# Fitting a nanobody to a DUF5329 protein

The surface this nanobody covered had a helical face, a pair of short strands beside it, and neighbouring loops. It offered positively charged side chains, nonpolar patches and backbone groups available for hydrogen bonding. It belonged to our target, a DUF5329 domain-containing protein from a Deltaproteobacteria bacterium.

Target sequence: MKNLTIATFWLFLLFAASSSLYAESPAVEKQKIEALIKQVSDLKEAKFIRNGSTYEVSSALRLLHGKWDANAAEIKTARDFIDKIASVSGTSGKPYLIRFKDGREITSREYLLAELQKLEP

Starting nanobody: QVQLQESGGGLVQAGGSLTLSCAVSGLTSSIFTMGWFRQAPGKEREFVAAISWSSGSTYYTDSVKGRFTISRDNAKNTVFLQMNSLKPEDTAVYYCAADAYIPPDLVGKSDQYDYWGQGTQVTVSS

Modelled complex:
Amino acid sequence: MKNLTIATFWLFLLFAASSSLYAESPAVEKQKIEALIKQVSDLKEAKFIRNGSTYEVSSALRLLHGKWDANAAEIKTARDFIDKIASVSGTSGKPYLIRFKDGREITSREYLLAELQKLEP
Amino acid sequence: QVQLQESGGGLVQAGGSLTLSCAVSGLTSSIFTMGWFRQAPGKEREFVAAISWSSGSTYYTDSVKGRFTISRDNAKNTVFLQMNSLKPEDTAVYYCAADAYIPPDLVGKSDQYDYWGQGTQVTVSS
Repeated sequence: MKNLTIATFWLFLLFAASSSLYAESPAVEKQKIEALIKQVSDLKEAKFIRNGSTYEVSSALRLLHGKWDANAAEIKTARDFIDKIASVSGTSGKPYLIRFKDGREITSREYLLAELQKLEP
Repeated sequence: QVQLQESGGGLVQAGGSLTLSCAVSGLTSSIFTMGWFRQAPGKEREFVAAISWSSGSTYYTDSVKGRFTISRDNAKNTVFLQMNSLKPEDTAVYYCAADAYIPPDLVGKSDQYDYWGQGTQVTVSS
């Protein structure tokens, strides 16, 4: 009986471990973006402000998803998503704002960077 | 990325008709609002018409209702503006605009659109 099966098993384990190291970065970044979008979706009583106009959270989500899809080739990281999709109007350069129920406003960029920091200790 | 190209502009006599086209290229499956705006010399850019892909709804500024019709050809990623009964006051550069999503009550606001064409001149002589 030959030991070929044992050698094949060990080679498979080494290959699997190597594949795991190299395969995680793009999928991990996508998971971060999806987590950021989930945080926005959970802001049930907040409003988004785009160039002085108020968007309901559901409308803001449709906007963010659409802009991400339209620019997918340029979005490699969660930071790219924040900077290129979710921070400023493409026409005016004005920051998107989040207005909370209590009337506090912060930029979408500031909010999302804080949430991203929780995902990247 | 998303690119818009207008065509169909030109010189026409008052009472005449023109059809403008806006070809959309790039990742167009993510575009749900299309609009037409116009800018006459020395004036602000103003809303003309919009169409929502998600609802099929159309929107018009009052001065063009009954004369202009916005429509789309989903297979060709093209939006049209049929302009009938043209008046000298319709003379302007016409711009096609697009965005991923704009709520219906905001489709007339030019600052809500991130993608713009280069414009096509329409001149209506009296």

Every structure and binding effect here was computed, and none was measured. Numbering runs sequentially along each chain rather than following an antibody scheme. Each mutant was built on the current lead, the best design up to that point.

## 1. Ser30Ala/Pro103Val

We began in the binder's first and third binding loops, CDR1 and CDR3. Ser30 lay against target Gly66, Asp69 and Ala70, hydrogen-bonding to Ala70's backbone, while Pro103 rested on target Tyr55. This mutant's predicted engagement with the target faded sharply. No reliable pose emerged, so the cause was uncertain, though losing proline's rigidity may have loosened CDR3.

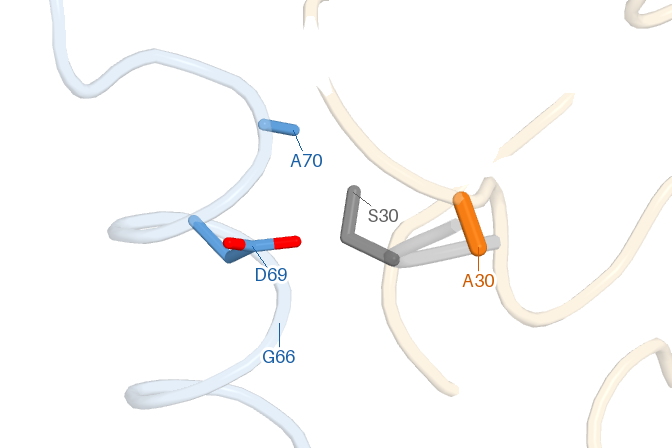
Ser30Ala is shown near target Gly66, Asp69 and Ala70, with the old side chain gray, the new one orange and target residues blue. Throughout, dashed lines are the polar contacts of just the one model drawn; the discussion ignores those that don't recur across predictions.

## 2. Tyr113Ser/Asp114Ile

In CDR3, Tyr113's backbone bonded to target Thr91. Binder Asp114 formed salt bridges with target Arg50 and Lys67 and bonded to the backbones of Gly90 and Thr91. After these replacements, the modelled interface was far less stable and its geometry unresolved. Isoleucine could not supply those polar contacts, which probably mattered in this pose.

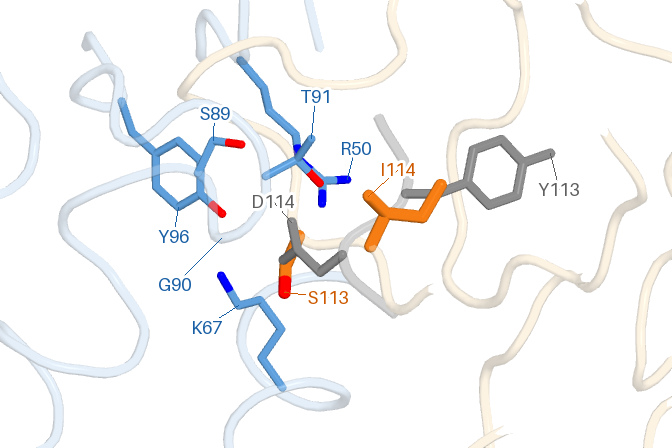
Tyr113Ser/Asp114Ile is laid onto the earlier pose, beside target Arg50, Lys67, Gly90 and Thr91.

## 3. Tyr101Leu/Tyr113Phe

Both replacements removed CDR3 tyrosines: Tyr101 leaned on target Ser59 and Arg62, and Tyr113 held target Thr91 through its backbone. The mutant was expected to bind much less avidly than the current lead, and it could not be placed reliably. Since phenylalanine preserves both ring and backbone, suspicion fell more on Leu101, though neither change was isolated.

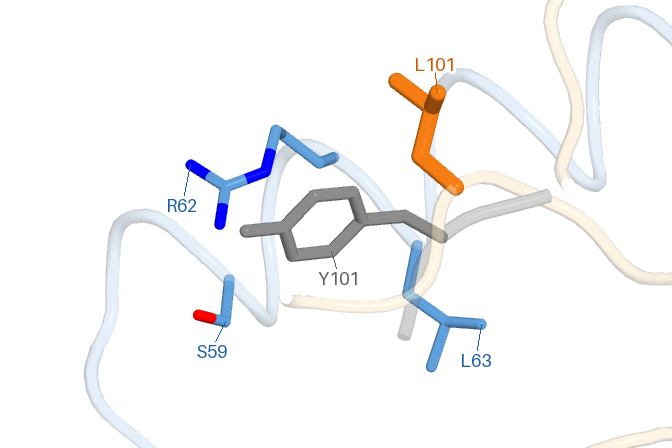
Tyr101Leu appears with target Ser59, Arg62 and Leu63.

## 4. Ser30Asp/Asp114Ser

Binder Ser30 sat beside target Asp69, while binder Asp114 paired with target Arg50 and Lys67. Here was the call: predicted binding was far down, with no dependable pose. The replacements put a negative charge near another acid and removed one from between basic residues, and either could have hurt.

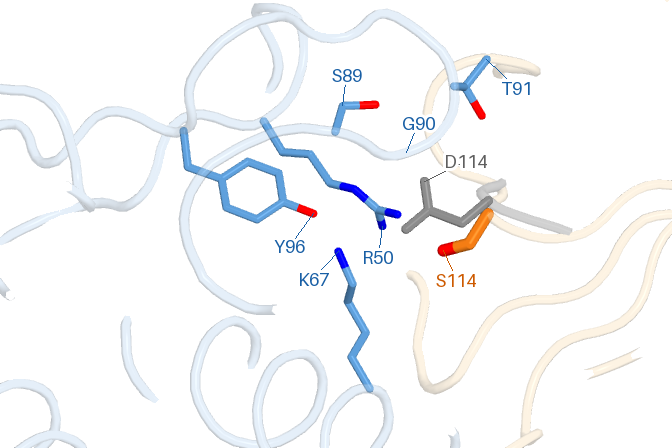
Asp114Ser is overlaid on the earlier pose, near target Arg50, Lys67 and Thr91.

## 5. Asp99Gly/Ile102Tyr

Early in CDR3, Asp99 made a salt bridge to target Arg50, and Ile102 only grazed target Arg50 and Tyr55. When binding was computed, the result was a large loss relative to the current lead. The new contacts could not be established. Glycine gave up charge and added flexibility, while tyrosine may have been too bulky.

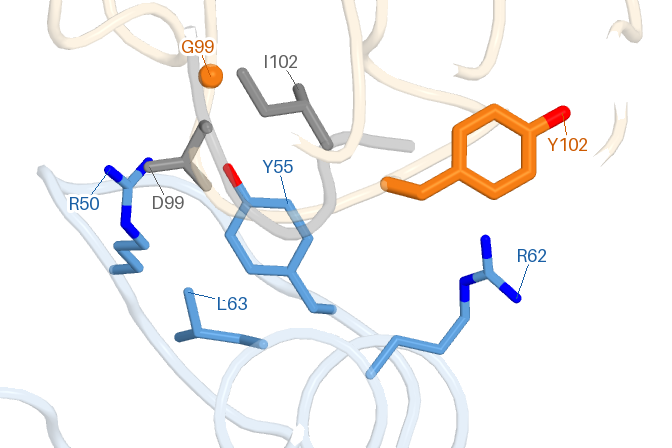
Asp99Gly/Ile102Tyr is drawn with target Arg50, Tyr55, Arg62 and Leu63.

## 6. Ser30Asp/Tyr115Pro

Binder Ser30 touched the target helix around Asp69, and Tyr115, at the end of CDR3, hydrogen-bonded to target Asn71. This mutant was predicted to be a much weaker binder than the current lead, and it lacked a convincing pose. Charge repulsion was again possible, and proline may have distorted the base of the loop.

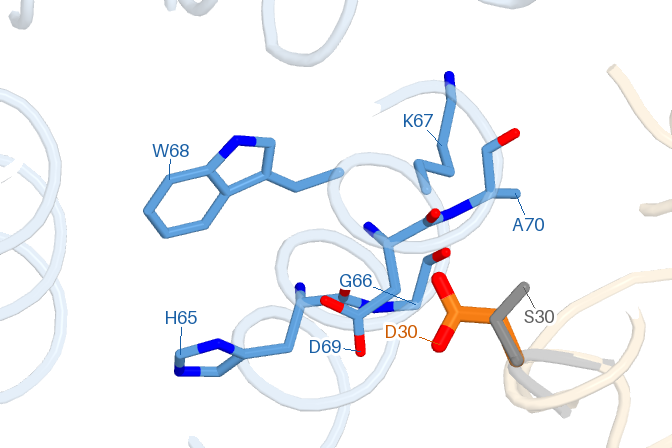
Ser30Asp is superimposed on the earlier pose, beside target Gly66, Asp69 and Ala70.

## 7. Tyr101Pro/Asp114Asn

Within CDR3, Tyr101 covered target Ser59 and Arg62, and Asp114 bridged target Arg50 and Lys67. The mutant's predicted engagement remained about steady, and the lead stayed unchanged.

The pose, however, was different. Pro101 lay against target Lys67 and bonded through its backbone to Arg50, while Asn114 hydrogen-bonded to target Thr91. Another arrangement apparently compensated, so the tie did not show that the original pose tolerated these replacements.

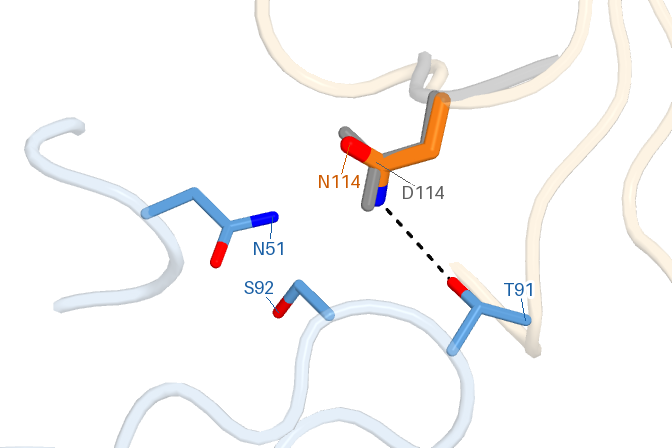
Asp114Asn is shown near target Asn51, Thr91 and Ser92, with the old binder laid onto the new pose.

## 8. Tyr101Trp/Asp111Gly

Again in CDR3, Tyr101 met target Ser59 and Arg62, while Asp111 nestled against target Asn51 and bonded to it through the backbone. The interface after these replacements was predicted to be much less stable. No trustworthy structure explained why, but tryptophan might have crowded the helix, or glycine slackened the loop.

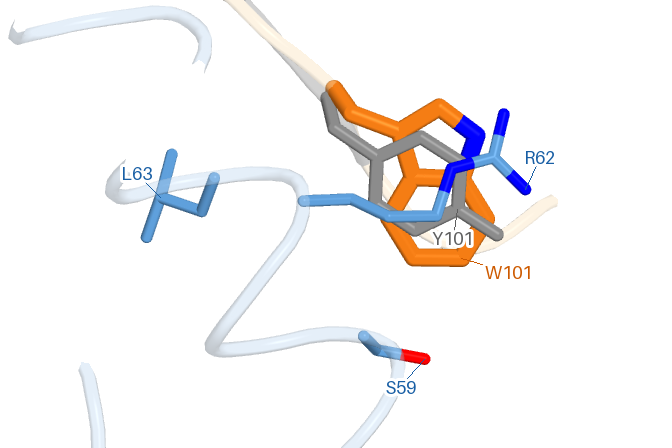
Tyr101Trp is seen beside target Ser59, Arg62 and Leu63.

## 9. Pro103Trp/Leu106Ile

Pro103 and Leu106 of CDR3 both pressed on target Tyr55, with Leu106 also reaching target Ser53. This mutant was expected to bind far less avidly than the current lead, and its placement was uncertain. A large ring and a side chain branched nearer the backbone may have spoiled the fit over the strand.

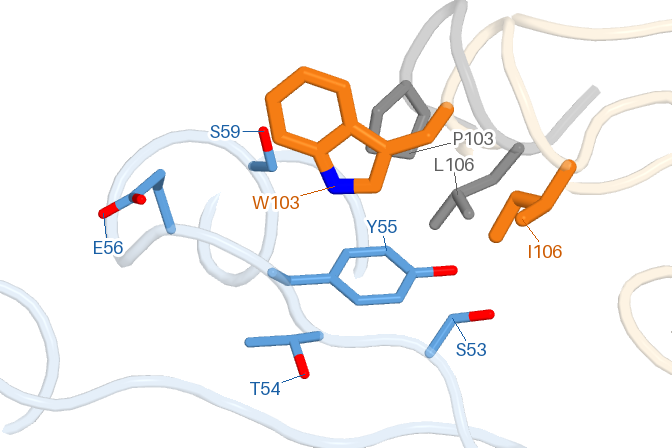
Pro103Trp/Leu106Ile appears with target Ser53, Tyr55 and Ser59.

## 10. Ser54Asn/Ala100Phe

Ser54, in CDR2, only brushed target Arg62, and Ala100, in CDR3, sat against target Gly66 and Lys67. The call here was that predicted binding was up. Both replacements were carried forward into the current lead.

Phe100 kept alanine's partners and added target Leu63 and Ala70. Asn54 still only brushed Arg62, and binder Ser30 lost its packing against the helix. The ring plausibly drove the gain by covering nonpolar surface around target Gly66, where the lack of a side chain left room, but it was not tested alone.

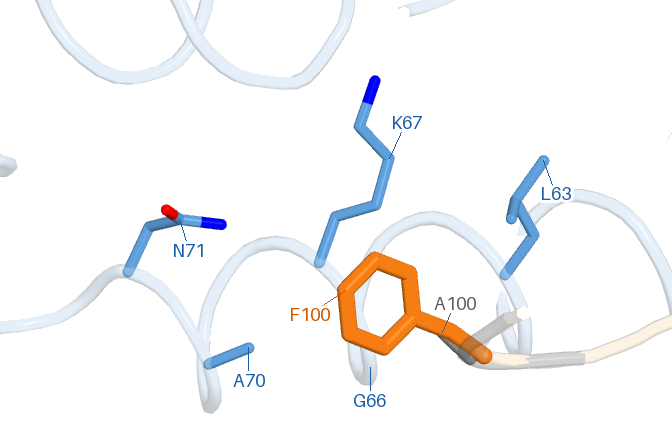
Ala100Phe is shown with target Leu63, Gly66, Lys67 and Ala70.

## 11. Leu27Tyr/Ile102Trp

Leu27 of CDR1 rested on target Ala70, and Ile102 of CDR3 skimmed target Arg50 and Tyr55. Computed binding showed a heavy loss against the current lead, with no clear pose. As with tyrosine at 102, crowding was a possibility: light contact need not mean spare room.

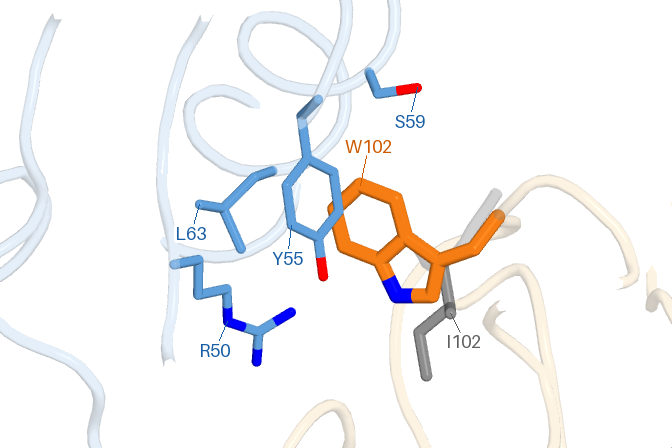
Ile102Trp is drawn among target Arg50, Tyr55, Ser59 and Leu63.

## 12. Ser30Gly/Phe32Asp

In CDR1, Ser30 now made only glancing contact with target Gly66, Asp69 and Ala70, as did Phe32 with Gly66. This mutant was predicted to be a stronger binder than the current lead, and it took over with both replacements.

Gly30 scarcely met target Gly66 and Asp69, and Asp32 just reached target Arg62, so the contacts did not explain the gain. Glycine may have eased the loop's shape, or aspartate may have suited the nearby positive charge.

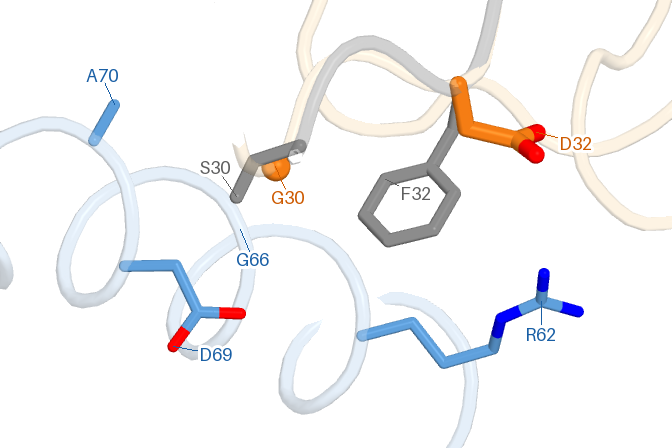
Ser30Gly/Phe32Asp appears near target Arg62, Gly66, Asp69 and Ala70.

## 13. Gln112Val/Asp114Asn

Gln112 of CDR3 hydrogen-bonded to target Arg50, Ser53 and Tyr55. Binder Asp114 paired with target Arg50, lay on Gly90 and bonded to Thr91. With these replacements, the modelled interface was far less stable.

Val112 kept only the bond from its own backbone to Arg50. Asn114 touched and bonded to Thr91 but made no salt bridge. Thinning this polar network probably caused the loss, though the blame could not be divided.

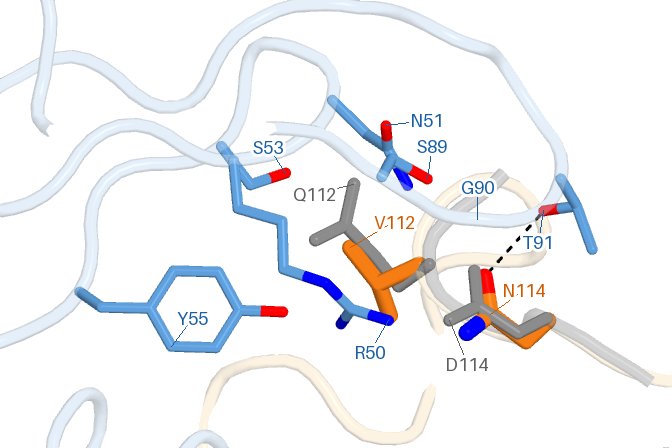
Gln112Val/Asp114Asn is shown with target Arg50, Ser53, Tyr55, Gly90 and Thr91.

## 14. Tyr101Asn/Leu106Arg

In CDR3, Tyr101 now spanned target Ser59, Arg62 and Leu63, while Leu106 covered target Ser53 and Tyr55. The mutant was expected to bind much less avidly than the current lead, and no credible pose was found. Both replacements probably sacrificed packing, and arginine brought positive charge toward an already basic site.

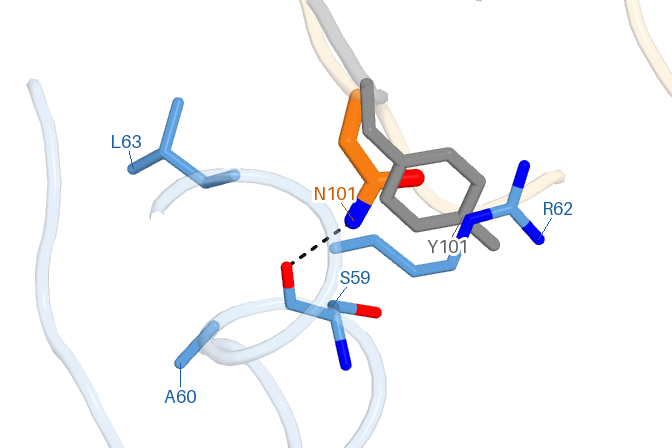
Tyr101Asn is seen with target Ser59, Arg62 and Leu63.

## 15. Phe100Ile/Pro103Leu

Phe100 of CDR3 lay across target Leu63, Gly66, Lys67 and Ala70, and Pro103 touched target Tyr55 and Ser59. This time the call was that predicted binding was steeply down. The pose was unresolved, but since both new residues were hydrophobic, shape or loop rigidity seemed to matter beyond greasiness.

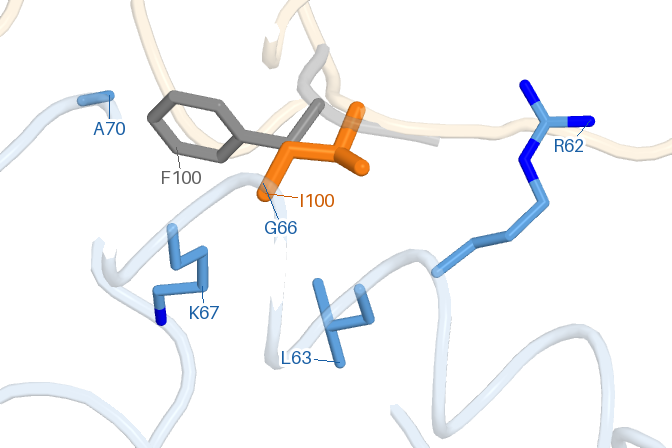
Phe100Ile is drawn beside target Leu63, Gly66, Lys67 and Ala70.

## 16. Gly30Glu/Tyr101Lys

Gly30 of CDR1 grazed target Gly66 and Asp69, and Tyr101 of CDR3 leaned on target Ser59, Arg62 and Leu63. The binding prediction returned a large loss relative to the current lead, without interpretable contacts. Each replacement may have met a like charge on the target, glutamate near Asp69 and lysine near Arg62.

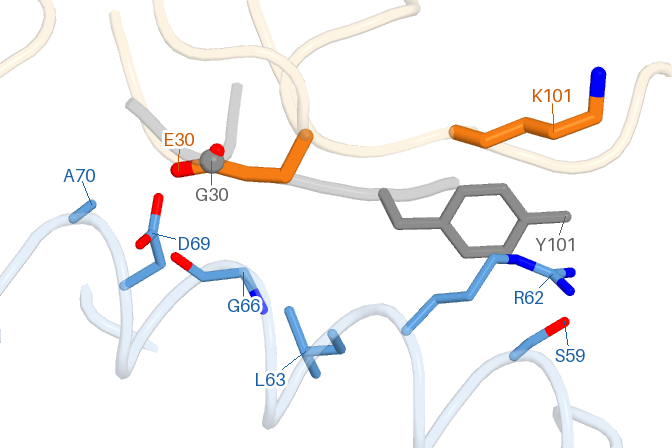
Gly30Glu/Tyr101Lys appears with target Ser59, Arg62, Gly66 and Asp69.

## 17. Asn54Glu/Asp99Thr

Asn54 of CDR2 had no lasting target contact, whereas Asp99 of CDR3 formed a salt bridge with target Arg50. This mutant was predicted to be a weaker binder than the current lead and was set aside.

Glu54 gained a salt bridge to target Arg62, but Thr99 hardly reached Arg50. Elsewhere, binder Ile102 settled on target Tyr55, and Gln112 bonded to the backbone of target Asn51. Binder Tyr101, Tyr113 and Asp114 lost contacts with target Leu63, Thr91 and Gly90, respectively. The peripheral salt bridge apparently could not repay the disruption at the centre.

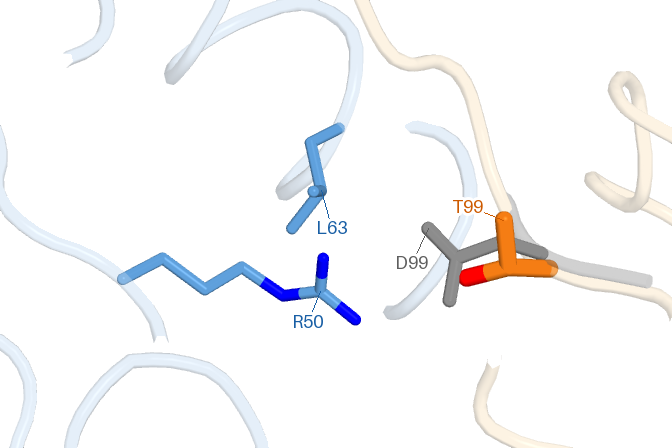
Asp99Thr is shown beside target Arg50 and Leu63.

## What this target asked of a binder

The best design was mutant 12, carrying Ser30Gly/Phe32Asp/Ser54Asn/Ala100Phe, and it was predicted to bind far better than the starting nanobody.

Final sequence: QVQLQESGGGLVQAGGSLTLSCAVSGLTSGIDTMGWFRQAPGKEREFVAAISWNSGSTYYTDSVKGRFTISRDNAKNTVFLQMNSLKPEDTAVYYCAADFYIPPDLVGKSDQYDYWGQGTQVTVSS

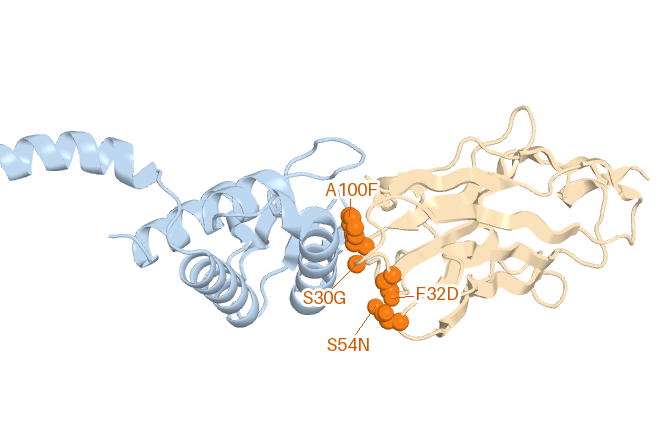
The whole final complex is shown with the target pale blue, the binder pale orange and side chains that differ from the start as orange spheres.

CDR3 carried nearly all of this confidently modelled interface, with Ser29 of CDR1 adding a hydrogen bond to the backbone of target Asp69. Because replacements came in pairs, the preferences at individual positions remained inferences.

Against the target helix, the predictions favored aromatic rings: Phe100 over the patch from Leu63 to Ala70, and Tyr101 against Ser59, Arg62 and Leu63. Over target Tyr55, they favored compact Pro103 and nonpolar Leu106. Around target Arg50, they favored acids at binder positions 99 and 114 and a hydrogen-bonding glutamine at 112, with the backbone at 111 and 113 holding target Asn51 and Thr91. At the rim, they favored glycine at 30 together with aspartate at 32.

For this pose, the predictions argued against removing the acids facing Arg50, reshaping the fitted packing residues, putting large rings at binder position 102, or bringing like charges toward target Arg62 and Asp69.